Q: What is the target?

A: It is the cell shape determination protein CcmA from an unclassified Chloroflexota bacterium, or possibly one domain of it.

Q: Here is the target sequence: MAIPQGSNVRADEIIETSIGSSVSMQGILKAEGNIRIDGLFEGKIETAGNVIVGRTGAVAADIVARNVLVAGKVKGNIQAHDRLEIIASGKVLGDIEAITLYIEEGGRHHGQTRMAGDEDADQFLLEGPR

And here is the starting nanobody: QVQLVESGGGLVQAGGSLRLSCAASGFEFKFYLMAWYRQAPGKEREWVAAIRPGDDSTKYADSVKGRFTISRDNAKNTVYLQMNSLKPEDTAVYYCYVGNFGKYWGQGTQVTVSA

Predicted structure:
């Protein structure tokens, strides 16, 4: 169990983009590196790196990222190309797709889950060409 | 509008090779995981391979490891599946997938491997 604030960042990662707790932004955020959001963001986030939604963060956006850590609130769909983690304070309203999923006790998710790249998980898909 | 168009399928003898392509449009290709799935007659669709954006790291189903290679070209918005040492059990319609919760699939390309 990683400590949510800064645990991934303090170990080996550099945050390229940080939106502070007093910031309110709207738009499309495209990046190659890691993103931390502690403020209000509305729109879309696409990165090849990781996204951390801090405890004070409120994101109304679709998120496409490698790893996603949710300590705050997300309203929108999350596509994690590796791991999605929702810690105890985290809340996600929307659909999630990830290769691995971890939801800490107290974390909340409302929506559908798709586990990408897992043979058995794909057998529970509700839609598809057949 | 997202579009995925597969090509490169065909009839090949066991032991042969084929290279599938999937041309993608309507989204920022370089930020998305791309995958191949396949469906044989009377069977459920199964995952085959995936390639992540950024570092191009890959993951394969056990049944194709060592024989299939997934790759991508961000300049051409194209993902590829090189299939070597093909076996009759690889016969299937192969689908390109860009995620988004099972929503965006190509129309598929038929691969038939004769004994």
């Amino acid at each position: 169990m990683a400590i949510p604030q800064g645990s991934n960042v303090r170990a080996d990662e550099i945050i390229e983009t940080s939106i502070g707790s007093s910031v309110s932004m709207q738009g499309i955020l495209k990046a190659e590196g890691n993103i931390r959001i502690d403020g209000l963001f509305e729109g879309k986030i696409e990165t090849a790196g990781n996204v951390i939604v801090g405890r004070t963060g409120a994101v109304a956006a679709d998120i496409v990222a490698r790893n996603v850590l949710v300590a705050g609130k997300v309203k929108g769909n999350i596509q994690a190309h590796d791991r999605l983690e929702i810690i105890a304070s985290g809340k996600v309203l929307g659909d999630i797709e990830a290769i691995t999923l971890y939801i800490e006790e107290g974390g909340r998710h409302h929506g559908q889950t798709r586990m990408a790249g897992d043979e058995d998980a794909d057998q529970f898909l509700l839609e598809g060409p057949r | 509008q997202v579009q995925l168009v597969e090509s490169g399928g065909g009839l090949v003898q066991a032991g042969g090779s084929l290279r599938l392509s999937c041309a993608a449009s309507g989204f920022e290709f370089k930020f998305y995981l791309m995958a191949w799935y396949r469906q044989a007659p009377g069977k459920e669709r199964e995952w085959v391979a995936a390639i992540r954006p950024g570092d191009d790291s890959t993951k394969y189903a056990d049944s194709v490891k060592g024989r299939f290679t997934i790759s991508r070209d961000n300049a051409k918005n194209t993902v590829y599946l090189q299939m070597n040492s093909l076996k009759p059990e690889d016969t299937a319609v192969y689908y390109c997938y860009v995620g988004n919760f099972g929503k965006y699939w190509g129309q598929g390309t038929q691969v038939t491997v004769s004994a």

Where does it sit?

A: Its CDR loops meet target strands carrying Lys30, Glu46, Val64, Gln79 and Glu97, and loops carrying Glu32, His81 and Asp82. Numbering runs sequentially along each chain, with no antibody scheme. All structures and binding effects here are computed predictions, not laboratory measurements.

Q: Can you tell me whether K30R/L33F/N100Y improves affinity?

A: No, predicted affinity drops sharply. Originally, CDR1's Lys30 forms a salt bridge with target Glu32, its Leu33 rests on target His81, and CDR3's Asn100 makes backbone hydrogen bonds to target Gln79 and Glu97. The variant has no reliable pose, so the cause is unclear.

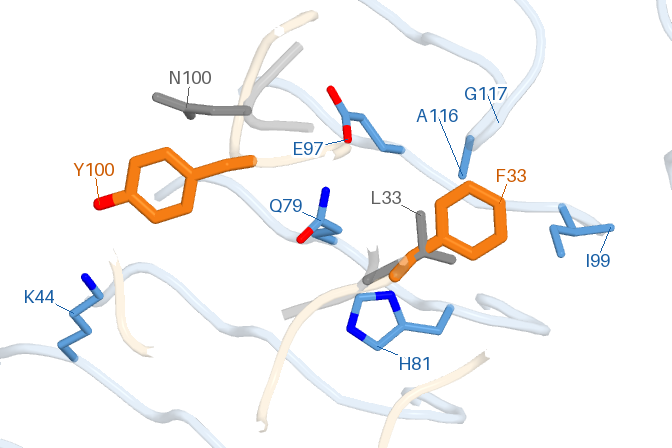
L33F/N100Y near target Gln79, His81 and Glu97, with old side chains gray, new ones orange and target residues blue. Each close-up shows one of several predicted models, with close polar atoms joined by dashes; a bond that most other predictions lack is treated as absent in the text.

Q: Could S57E/F101S weaken the interaction?

A: Yes, it is predicted to weaken it greatly, leaving no dependable pose. CDR2's Ser57 only grazes target Arg66, whereas CDR3's Phe101 lies across target Asn77 to Gln79 and Asp95 to Glu97. Losing that ring is the likelier cause, though neither mutation is isolated.

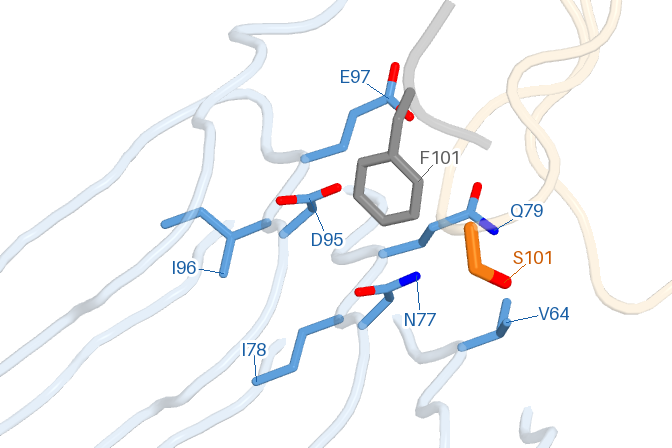
F101S laid onto the earlier pose, by target Asn77, Gln79 and Glu97.

Q: Does Y32N/G102T make the binder less effective?

A: Yes, far less effective in the prediction, and its placement becomes uncertain. Binder Tyr32 hydrogen-bonds to target Lys44 and Glu46 and leans on Val64, a span asparagine probably cannot cover. Threonine might also strain CDR3, where Gly102 brushes target Arg114.

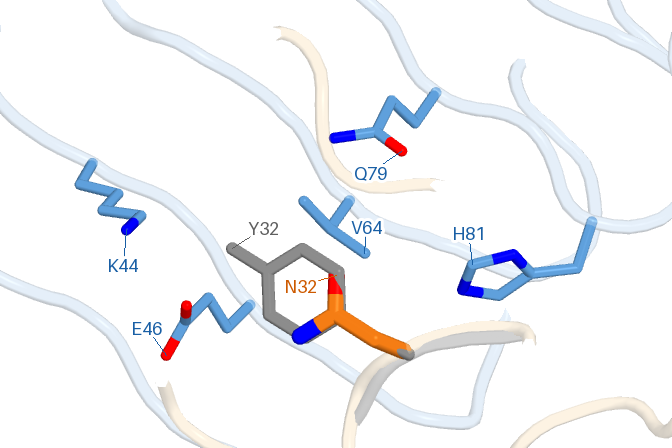
Y32N laid onto the earlier pose, by target Lys44, Glu46 and Val64.

Q: Say K59Y goes in. Gain, loss or no real change?

A: A predicted loss. CDR2's Lys59 scarcely reaches target Ile99 and Gly117, and the variant has no trustworthy pose. Such faint contacts don't explain the drop.

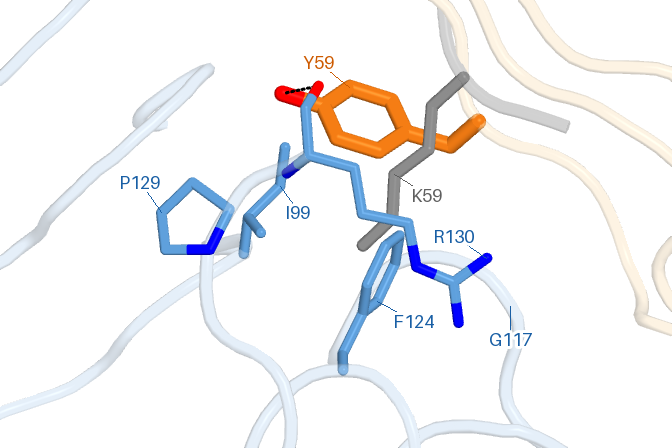
K59Y with target Ile99, Gly117 and Pro129.

Q: Is binding better after L33I/F101G/G102P?

A: No, it is predicted to be much worse, with no settled pose. Binder Leu33 changes shape beside target His81, while CDR3 loses the ring covering the target strands and gains a rigid proline that may distort the loop. The starting design remains the running best.

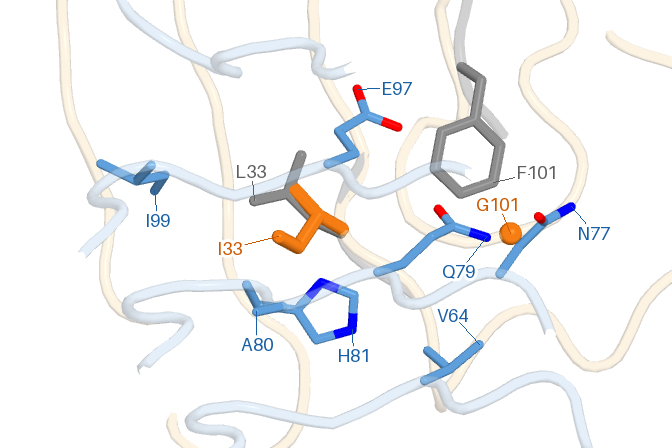
L33I/F101G laid onto the earlier pose, by target Gln79, His81 and Glu97.

Q: Does E28D improve affinity?

A: Yes, computed affinity improves, making this the running best. CDR1's Glu28 lies against target Lys30 and forms a salt bridge with it. The shorter aspartate keeps the bridge but sits near the likewise negative target Glu46, so the contacts don't account for the gain.

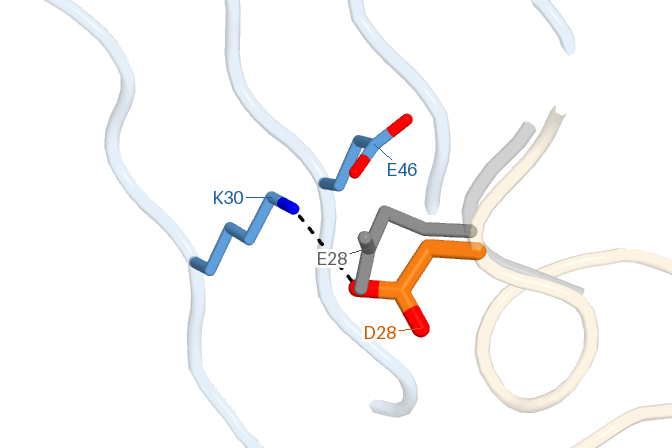
E28D with target Lys30 and Glu46.

Q: Could adding K30R/K59Y/G99R weaken the interaction?

A: Unlikely; it is expected to strengthen it, and all three carry forward. Binder Arg30 keeps the bridge to target Glu32, and binder position 59 moves from target Gly117 to Gly128 and Pro129. In CDR3, where Gly99 hardly made contact, arginine pairs with the acidic target Glu97 and Asp122 and makes a backbone hydrogen bond to Gln79.

The pose shifts too, bringing framework Tyr37 onto target Ala121 and framework Trp47 onto target Phe124, while binder Tyr32 loses its bond to target Lys44. Since K59Y alone fared worse earlier, the new salt bridges are a plausible but unproven explanation.

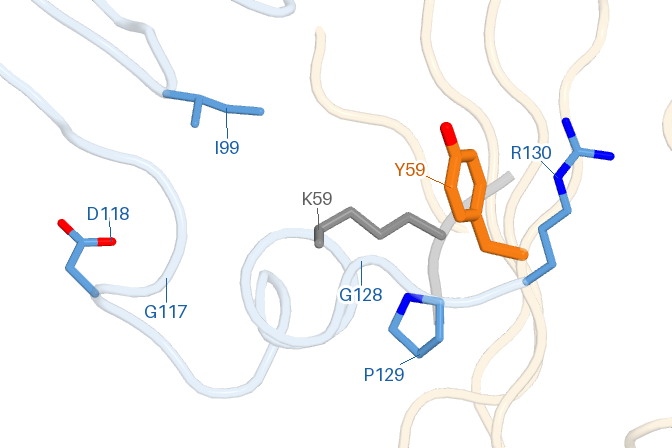
K59Y with target Gly117, Gly128 and Pro129.

Q: Does L33F/K103R render the binder less effective?

A: No, it is modelled as more effective and becomes the running best. Binder Leu33 now touches target Phe124 and Leu125, and the larger phenylalanine also reaches His81. In CDR3, Arg103 keeps lysine's contact with target Glu119 and adds a salt bridge to Asp122, despite lying against the positive target Arg114. Binder Ala35 and Tyr97 also meet target Phe124. Either mutation could be responsible.

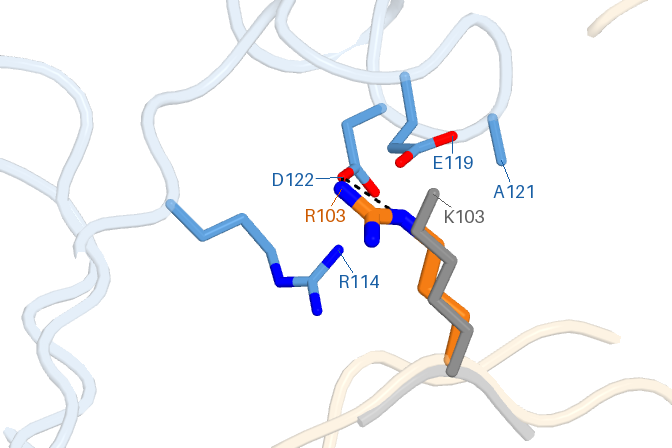
K103R with target Arg114, Glu119 and Asp122.

Q: Suppose F29V/F33I is built in. Gain, loss or neither?

A: A predicted gain, and both are kept. CDR1 position 29 has no lasting target contact before or after, and binder Ile33 meets target His81, Phe124 and Leu125 just as phenylalanine did. Smaller hydrophobic side chains may let the loop settle better, though the contacts leave that open.

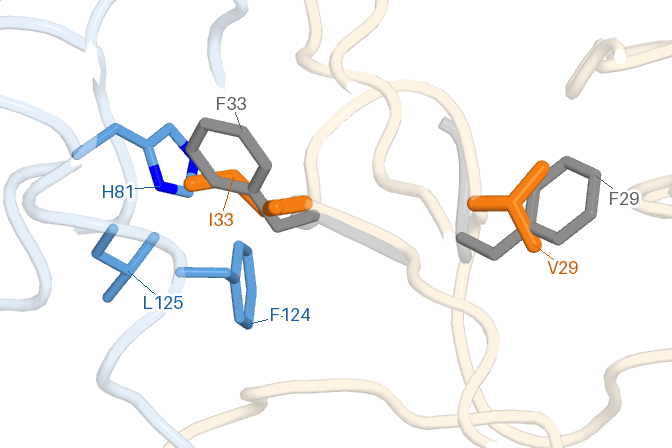
F29V/F33I with target His81, Phe124 and Leu125.

Q: Is binding better after P53T, or not?

A: Not better; predicted binding is about unchanged, so proline stays. CDR2's Pro53 rests on target Ala48 and His81, which threonine only skims, suggesting that this packing contributes little.

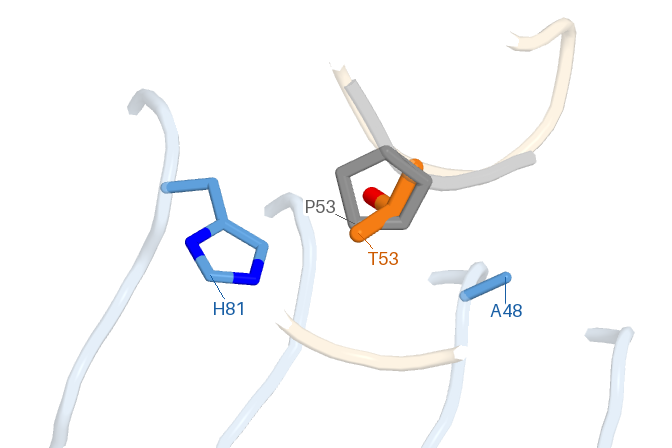
P53T with target Ala48 and His81.

Q: Can you say whether A35S/F101D improves affinity?

A: No, modelled affinity falls steeply. Binder Phe101 covers target Asp62, Val64 and Asn77 to Gln79, whereas aspartate holds no stable contact, perhaps repelled by target Asp62. In CDR1, the polar Ser35 all but loses alanine's contact with target Phe124. Both losses of nonpolar packing may matter.

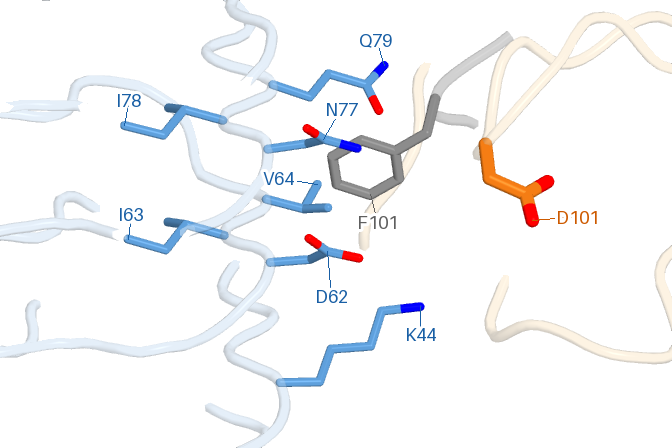
F101D with target Asp62, Val64 and Gln79.

Q: Could D28Y/F31Y weaken the interaction?

A: Yes, a large weakening is predicted. Binder Tyr28 touches target Lys30 but cannot replace aspartate's salt bridge. CDR1's Tyr31 retains phenylalanine's packing against target Lys30, Glu46 and Thr47 and its backbone hydrogen bond to His81. The lost charge pair is one suspect, and the added hydroxyl at position 31 is another.

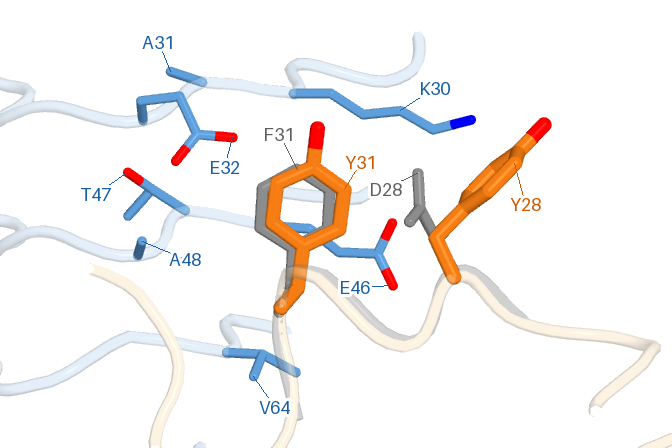
D28Y/F31Y with target Lys30, Glu46 and Thr47.

Q: Does I33T/R52Y leave the binder less effective?

A: Yes, less effective, by prediction. Binder Thr33, smaller and more polar, keeps target Phe124 but loses His81 and Leu125. In CDR2, Tyr52 trades arginine's salt bridge with target Asp82 for contact with Phe124 and Leu125, which apparently fails to cover the losses.

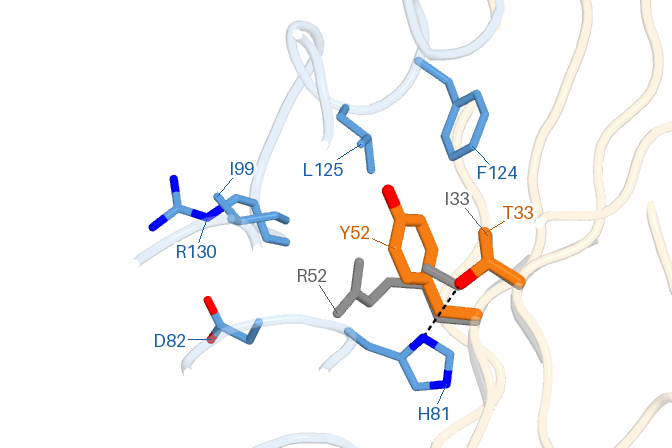
I33T/R52Y with target His81, Asp82, Phe124 and Leu125.

Q: Say N100Y goes in alone. Gain, loss or no real change?

A: No real change is predicted, and the running best stands. Binder Asn100 now only brushes target Gln79. Tyrosine adds a hydrogen bond to target Lys44, but packing lost elsewhere, including binder Arg99 against target Asp122, may offset it.

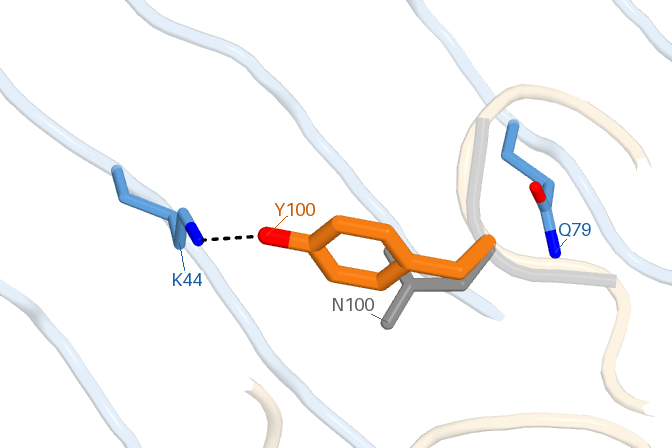
N100Y with target Lys44 and Gln79.

Q: Is binding better after P53H/R103K?

A: No, computed binding is worse. Binder His53 keeps proline's contacts with target Ala48 and His81 and adds Arg66. Binder Arg103 by now bridges both target Glu119 and Asp122, while lysine pairs only with Glu119. Arginine's broader charged group may suit this acidic pair better, though histidine could share the blame.

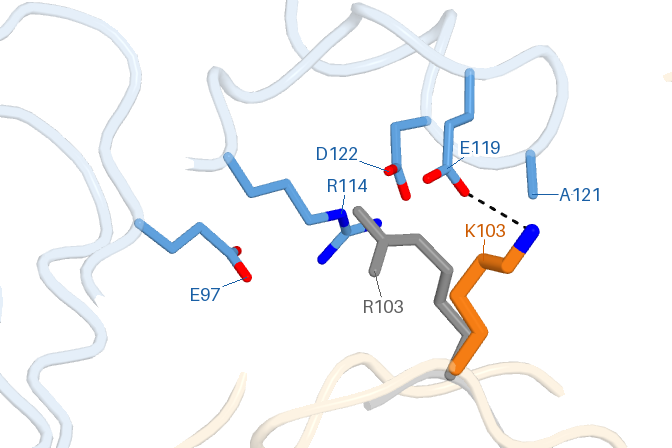
R103K with target Arg114, Glu119 and Asp122.

Q: Does Y32N/R99L/F101K improve affinity?

A: No, predicted affinity drops heavily, and no reliable pose emerges. The variant removes the binder tyrosine bonded to target Glu46, the arginine paired with target Glu97 and the ring over target Val64. Any of these losses could contribute.

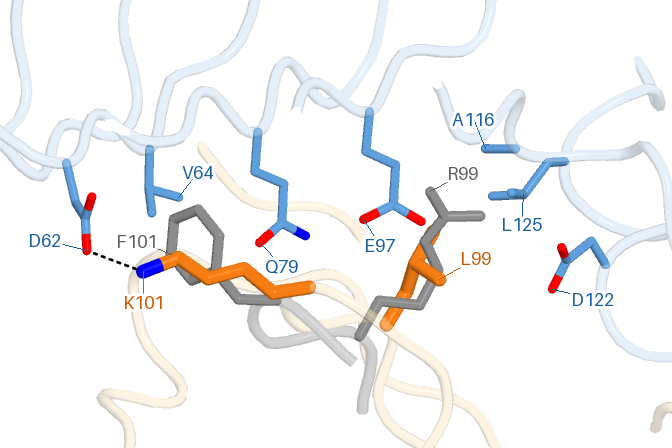
R99L/F101K with target Val64, Gln79, Glu97 and Asp122.

Q: Which design is best overall?

A: The one carrying E28D/F29V/K30R/L33I/K59Y/G99R/K103R, predicted to bind far better than the start, with a confidently modelled interface.

Its sequence is: QVQLVESGGGLVQAGGSLRLSCAASGFDVRFYIMAWYRQAPGKEREWVAAIRPGDDSTYYADSVKGRFTISRDNAKNTVYLQMNSLKPEDTAVYYCYVRNFGRYWGQGTQVTVSA

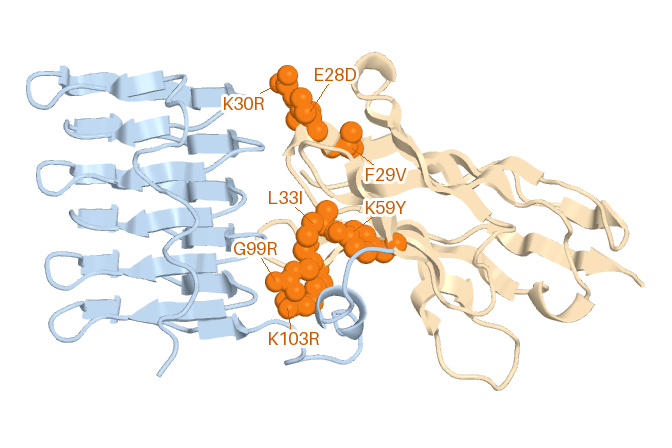
The final complex, with the target pale blue, the binder pale orange and side chains that differ from the start as orange spheres.

Q: What does this target want from a binder?

A: The predictions favor hydrophobic packing bordered by matched charges. On the target strands, they favor aromatic binder residues: Phe31, Tyr32 and Phe101. Around target Phe124, they favor a hydrophobic side chain such as binder Ile33, supported by Ala35, Tyr37, Trp47 and Tyr97.

For charge, they favor binder Asp28 facing target Lys30, and binder arginines at 30, 52, 99 and 103 facing target Glu32, Asp82, Glu97 and the Glu119 and Asp122 pair, respectively. The binder tolerates threonine at 53 and tyrosine at 100, while the value of its Tyr59 may depend on the accompanying mutations.

The predictions argue against small or charged replacements for binder Phe101, asparagine at 32, and giving up salt bridges, although each of those warnings rests on variants with several mutations.